# Mutating a helical minibinder against an Ig-like domain protein

The starting design is an 89-residue minibinder that lays two helices against its target, an Ig-like domain-containing protein from Enterobacterales.

Target sequence: MADKKVRITEEVLSDYTGHMFGVPFVNSVSANPVSERRQARMLAALRGEVIDGGQQSGSGNAANTGGSSQQKVAINGIYMNPASTGLKVGESRTLTYNTAPDNATDKSGVWSTNNAAIVTVDQKGKITAVGVGNAVVTFTSNDGPSSTCQVAVTAA

Starting binder: DFFLRRKKPKTLEEAKELFRKESEEIQEIVQKIIVEALKFMGSVVKRLAKEGKLTEEIQDLYELTADKLFVLQLKLIMAFNKIEKALNQ

Backbone model:
Amino acid sequence: MADKKVRITEEVLSDYTGHMFGVPFVNSVSANPVSERRQARMLAALRGEVIDGGQQSGSGNAANTGGSSQQKVAINGIYMNPASTGLKVGESRTLTYNTAPDNATDKSGVWSTNNAAIVTVDQKGKITAVGVGNAVVTFTSNDGPSSTCQVAVTAA
Amino acid sequence: DFFLRRKKPKTLEEAKELFRKESEEIQEIVQKIIVEALKFMGSVVKRLAKEGKLTEEIQDLYELTADKLFVLQLKLIMAFNKIEKALNQ
């Protein structure tokens, strides 16, 4: 069994708690053991180390010819930018998002607002403040995962 | 003359708020640059695939580059957060 935890050793991320590569981290350590493929992908992109169970395996390694061409790559998370914003009535701005993984096969989805009398959104992510109050704008991917932006609208 | 009345700033608190606004703006600019760069590179990769010229090596390089750019973005966010925390001490 080769599932092991990964510790991020980048100093600026030493206390990072959150998601990365679709995997939860607590205090720079993955919350759960991850596969050898995830270990390799993480260590290729950031400074880190494999921990937990530090055994010296000199035998019995499974050959892993990682199949390069996988079919669909699903979205594991969506990161709205910004996650909150303030606007005055009449102002507009465009929201953006990142997906994890970035190479997800289908990144498409739908923008919505919970209160169009306060904030409207078009299908390119442009929000427009129309009334004083608070509203939540959501992007929901066709894969299912979603992310939100909290919008506070004040008078012009 | 109105400008003179506004030259009595709140000292540290006004500076802290300015730092937060500037850092948020910079983070948004960096996000846009990363997204646009990855969109461009992705379009080139798709074109190469359509022309039968995409190699596994090029695909792996694109994926690794995307991973590294998102890690860089997170590091920037965390660095600004830590600097803001130190400024508030």

Helix 2 supplies most of the interface. Its L64, V71, L74 and M78 cover a hydrophobic surface formed by target L13, Y16, F21, A44, A45 and L46, while its D67, K75 and K82 form salt bridges with target R41, E10 and D15, respectively. On helix 1, E28 pairs with target R93 and Q31 rests against target N81.

All structures and outcomes here are computed predictions about the interface, not measurements. Each step mutates the current lead, the best design so far, and residues belong to the binder unless marked as the target's.

## Step 1: E28->L

E28->L leaves predicted binding unchanged. Helix 1 gives up its salt bridge to target R93, and the leucine only grazes target N81, suggesting that this charge pair adds little. The starting design remains the current lead.

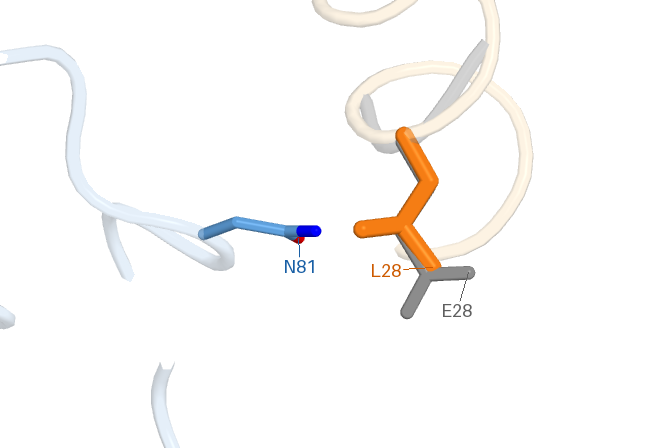
E28->L near target N81, with the old binder overlaid on the new pose; the old side chain is gray, the new one orange and target residues blue. The close-ups each come from a single predicted structure, whose polar contacts are dashed; a bond that most other predictions lack is treated as absent in the text.

## Step 2: K75->R

With K75->R on helix 2, the design ranks about level with the current lead. Arginine preserves the salt bridge to target E10 and the contacts with target V12 and L13. It adds a hydrogen bond to the backbone of target A45 without evident benefit, and is not adopted here.

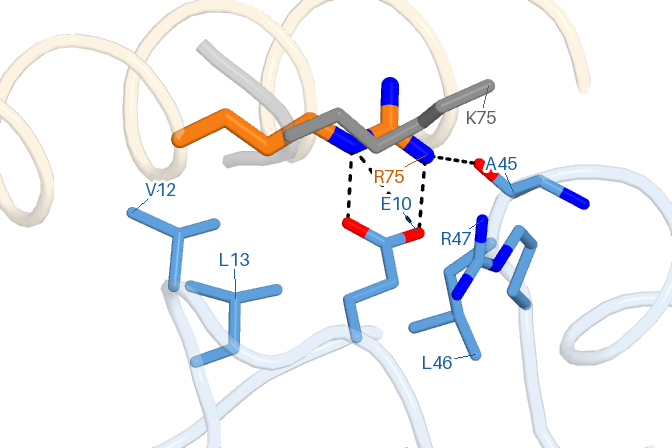
K75->R among target E10, V12, L13 and A45.

## Step 3: Q27->K, L38->V and E56->N

Together, Q27->K, L38->V and E56->N make no appreciable difference to the ranking. None of these positions, the first two on helix 1 and the third on helix 2, holds a stable target contact before or after. L74 picks up target M20, but the mutations are dropped.

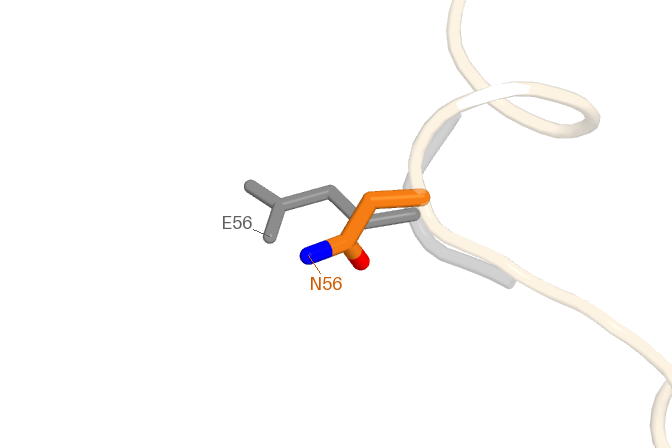
E56->N, with the old binder overlaid on the new pose and no target residue near enough to draw.

## Step 4: L74->I and K75->R

The pair L74->I and K75->R scores above the current lead and replaces it. Position 74 keeps target Y16 while trading target L13 for M20, and R75 again reaches the backbone of target A45. Farther along helix 2, M78 gains contact with target D15, and K82 a hydrogen bond to target S14. Since K75->R alone is neutral, isoleucine appears to matter, by itself or with the arginine. Its branch near the backbone may suit this hydrophobic patch.

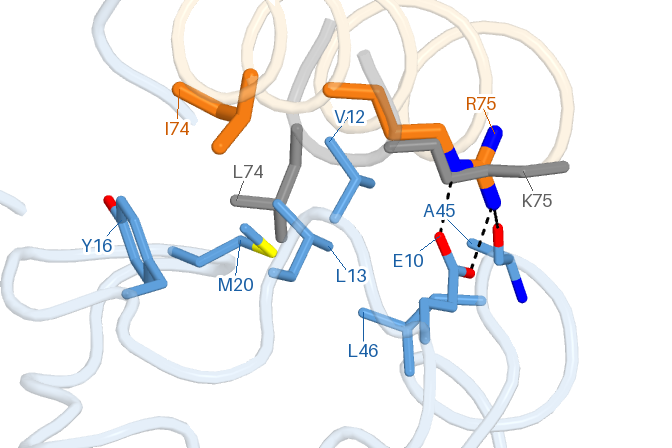
L74->I and K75->R beside target E10, L13, Y16, M20 and A45.

## Step 5: V71->W

V71->W ranks far lower and is discarded. Valine sits in the middle of helix 2's contact face, against target F21, A45 and L46. The tryptophan variant cannot be placed reliably, so its contacts are unknown, but the large ring probably overfills this space.

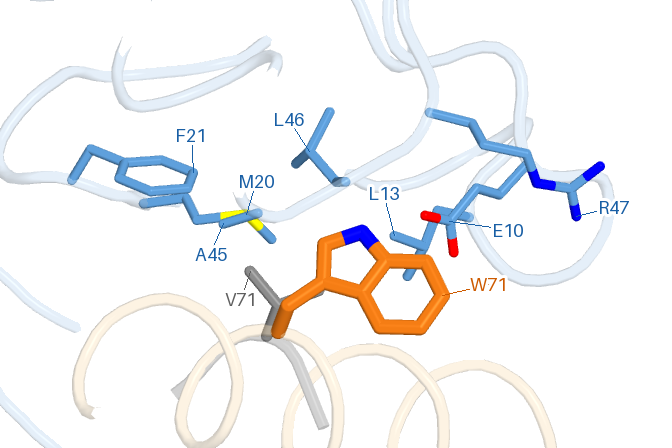
V71->W overlaid on the earlier design's pose, near target F21, A45 and L46.

## Step 6: R20->A, F70->Q and Q73->S

Predicted binding is unchanged by R20->A, F70->Q and Q73->S, so the current lead stays. On helix 2, F70 lies against target M20 and Y79; glutamine keeps the latter and hydrogen-bonds to the backbone of target F21. Positions 20 and 73 lose only faint contacts, while Q31 lets go of target Y79 and N81. The new bond may offset these losses.

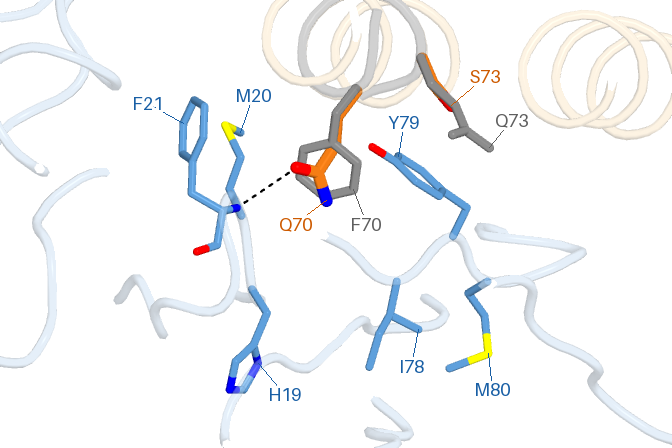
F70->Q and Q73->S near target M20, F21, Y79 and M80.

## Step 7: D67->S

The modelled interface deteriorates with D67->S, and aspartate is retained. Serine still meets target F21 but has no charge to pair with target R41. D60 and E63 take up that arginine, while E24 loses a salt bridge to target R93 and Q31 loses target Y79. The neighbouring acids seem unable to make up for these losses.

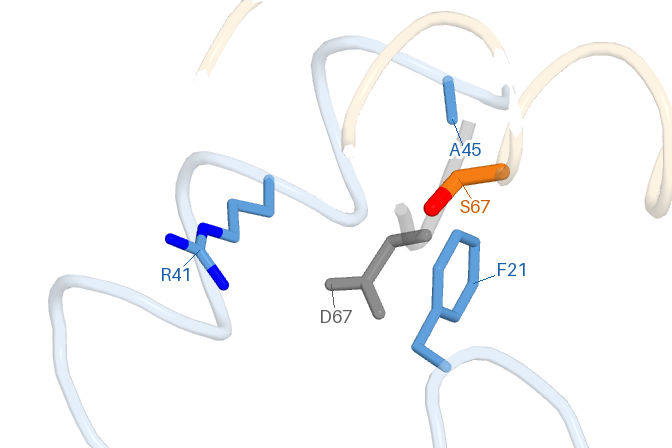
D67->S beside target F21, R41 and A45.

## Step 8: Q31->K and K68->Y

Combining Q31->K with K68->Y scores below the current lead, and neither is kept. Q31 rests on target Y79 and hydrogen-bonds to its backbone, whereas lysine finds no lasting partner. On helix 2, Y68 keeps target A45 and adds packing and a backbone hydrogen bond at target A44. The binder also shifts, costing E24, L64 and I77 contacts. Either mutation could be responsible.

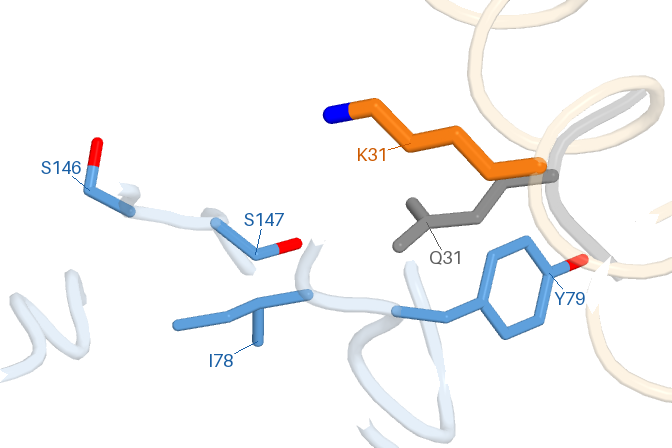
Q31->K near target I78 and Y79, with the old binder overlaid on the new pose.

## Step 9: F70->M, Q73->R and K82->H

The modelled interface improves with F70->M, Q73->R and K82->H, and all three helix 2 mutations carry forward. Flexible methionine keeps target M20 and exchanges target Y79 for F21. Where Q73 only brushes the surface, arginine lies along target Y79 and hydrogen-bonds to the backbone of target M80. H82 stays against target V12, replaces the salt bridge to target D15 with packing and a hydrogen bond, and gives up bonds to target E11 and S14. The credit belongs to the set.

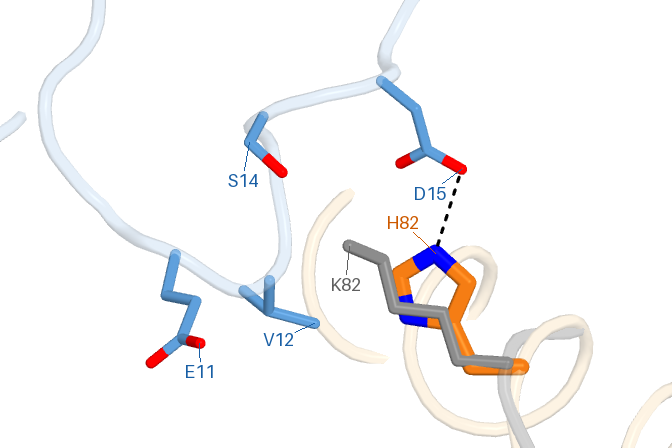
K82->H among target E11, V12, S14 and D15.

## Step 10: R20->H

R20->H ranks alongside the current lead and is set aside. This helix 1 arginine only skims target G86, and histidine makes no persistent contact, so little seems to be at stake.

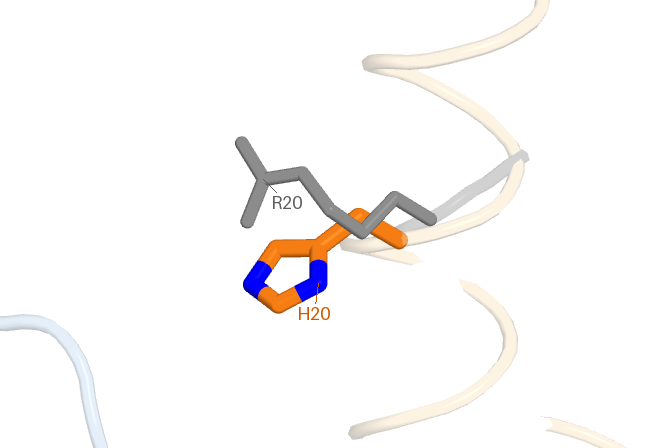
R20->H, with the old binder overlaid on the new pose and no target residue near enough to draw.

## Step 11: E24->K

The charge reversal E24->K leaves predicted binding about the same, and glutamate stays. From helix 1, E24 contacts target P82, hydrogen-bonds to target T85 and pairs with target R93. Lysine merely grazes target T85 and G86. The contacts do not explain why this loss is tolerated.

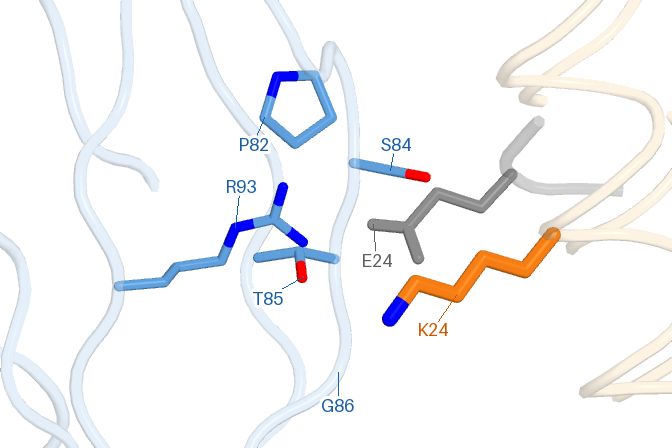
E24->K near target P82, T85, G86 and R93.

## Step 12: Q27->I

Q27->I ranks higher and joins the current lead. Glutamine lightly touches target A83 and S84, and isoleucine just reaches target A83, which explains little. Any benefit may be indirect: R20 now settles against target G86, and K85 forms a salt bridge with target D15.

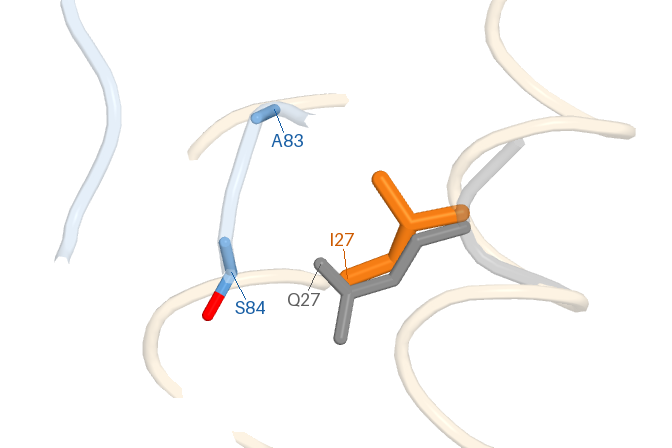
Q27->I beside target A83 and S84.

## Step 13: A49->R and R75->P

With A49->R and R75->P, predicted binding is greatly reduced, and both are rejected. A49 on helix 1 has no stable contact in the current lead, while R75 engages target E10, V12 and L13. The variant yields no trustworthy placement. Proline removes the charge and tends to break helices, making it the likelier cause, though it is not tested alone.

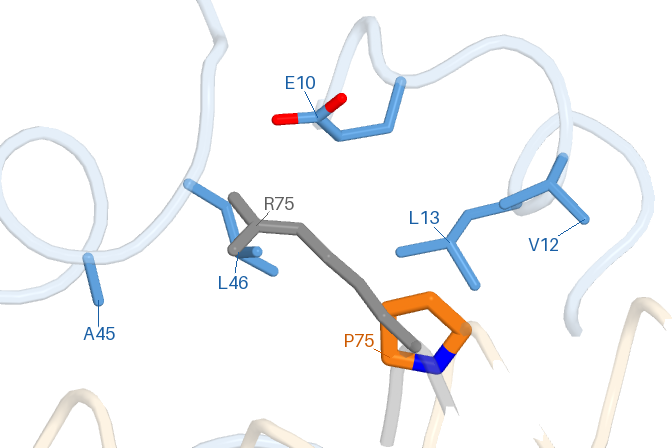
R75->P near target E10, V12 and L13.

## Step 14: Q31->N

Predicted binding is improved by Q31->N, which carries forward. The shorter amide keeps the packing against target Y79 and the hydrogen bond to the backbone of target M80, but loses the backbone bond to target Y79. Elsewhere, V35 gains target A100 and Y62 gains target I75, while M78 leaves target D15. A shorter side chain may let the helices seat more favorably.

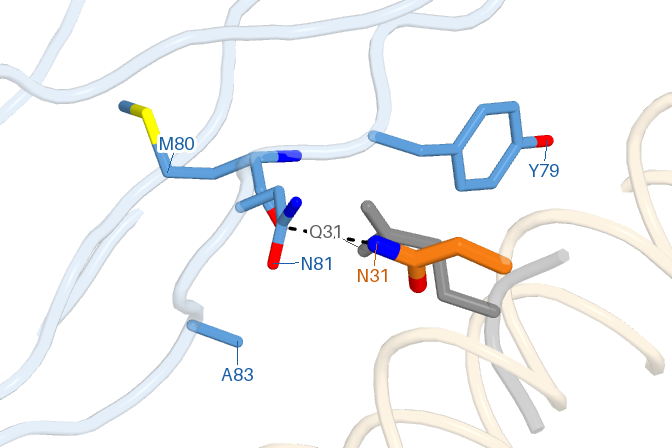
Q31->N among target Y79, M80, N81 and A83.

## Step 15: E28->D, K39->E and A79->L

The combination of E28->D, K39->E and A79->L ranks far worse and is dropped. Position 28 trades packing for a hydrogen bond at target N81, and position 79 remains at the fringe of target V12. On helix 1, E39 keeps target P101 and bonds to the backbone of target D102, but brings its negative charge close to that aspartate. K46 also loses its salt bridge to target D102. Repulsion is a plausible cause, although K39->E is not isolated.

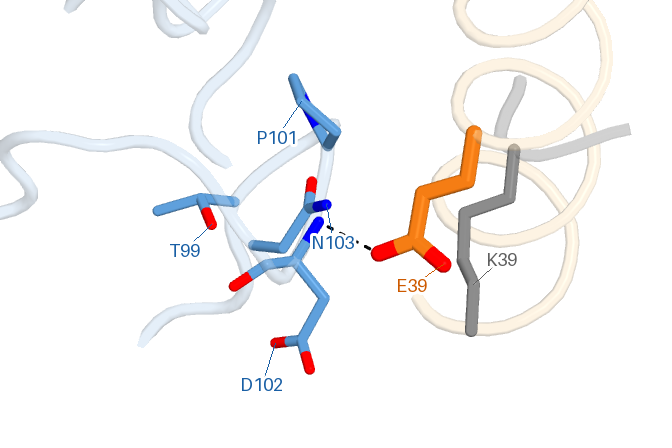
K39->E beside target T99, P101, D102 and N103.

## Step 16: E24->A and Y62->D

E24->A with Y62->D ranks lower, so the current lead stands. Alanine forfeits the bonds to target T85 and R93. On helix 2, tyrosine covers target A74 and I75, whereas aspartate makes no lasting contact. I34 and V35 also lose target Y79. Because position 24 tolerates lysine in an earlier design, losing the aromatic ring is the more likely cause.

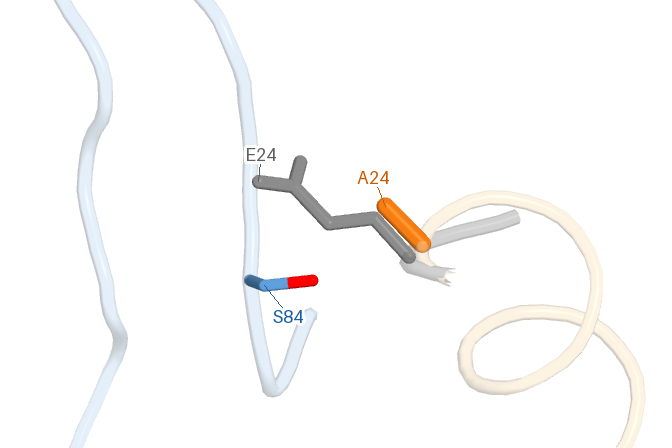
E24->A near target S84, with the old binder overlaid on the new pose.

## The resulting design and what the target wants

The best design comes from step 14 and carries Q27->I, Q31->N, F70->M, Q73->R, L74->I, K75->R and K82->H. It ranks far higher than the start, and its interface is predicted with confidence.

Final binder: DFFLRRKKPKTLEEAKELFRKESEEIIEIVNKIIVEALKFMGSVVKRLAKEGKLTEEIQDLYELTADKLMVLRIRLIMAFNHIEKALNQ

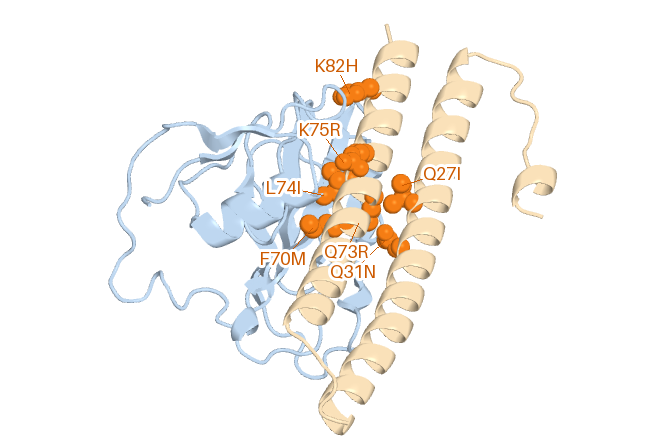
The whole final complex, with the target pale blue, the binder pale orange and side chains that differ from the start as orange spheres.

The predictions favor medium-sized hydrophobic side chains at the center of helix 2, with M70, V71, I74 and M78 covering target L13, Y16, M20, F21 and L46. Around them, they favor complementary polar groups: an acid at 67 for target R41, a base at 75 for target E10, and a hydrogen-bonding partner at 82 for target D15.

Across the rest of the interface, the favored design has a short amide at 31 and arginine at 73, both meeting target Y79 and the backbone of target M80. It also keeps an aromatic ring at 62 over target A74 and I75, and isoleucine at 27. Positions 20, 24 and 28 each tolerate a single substitution, even where that removes a salt bridge.

The predictions argue against tryptophan at 71 and against removing the charge at 67. With less certainty, because these mutations come in combinations, they also disfavor proline within helix 2, an acid at 39 beside target D102, aspartate at 62, and lysine at 31 together with tyrosine at 68.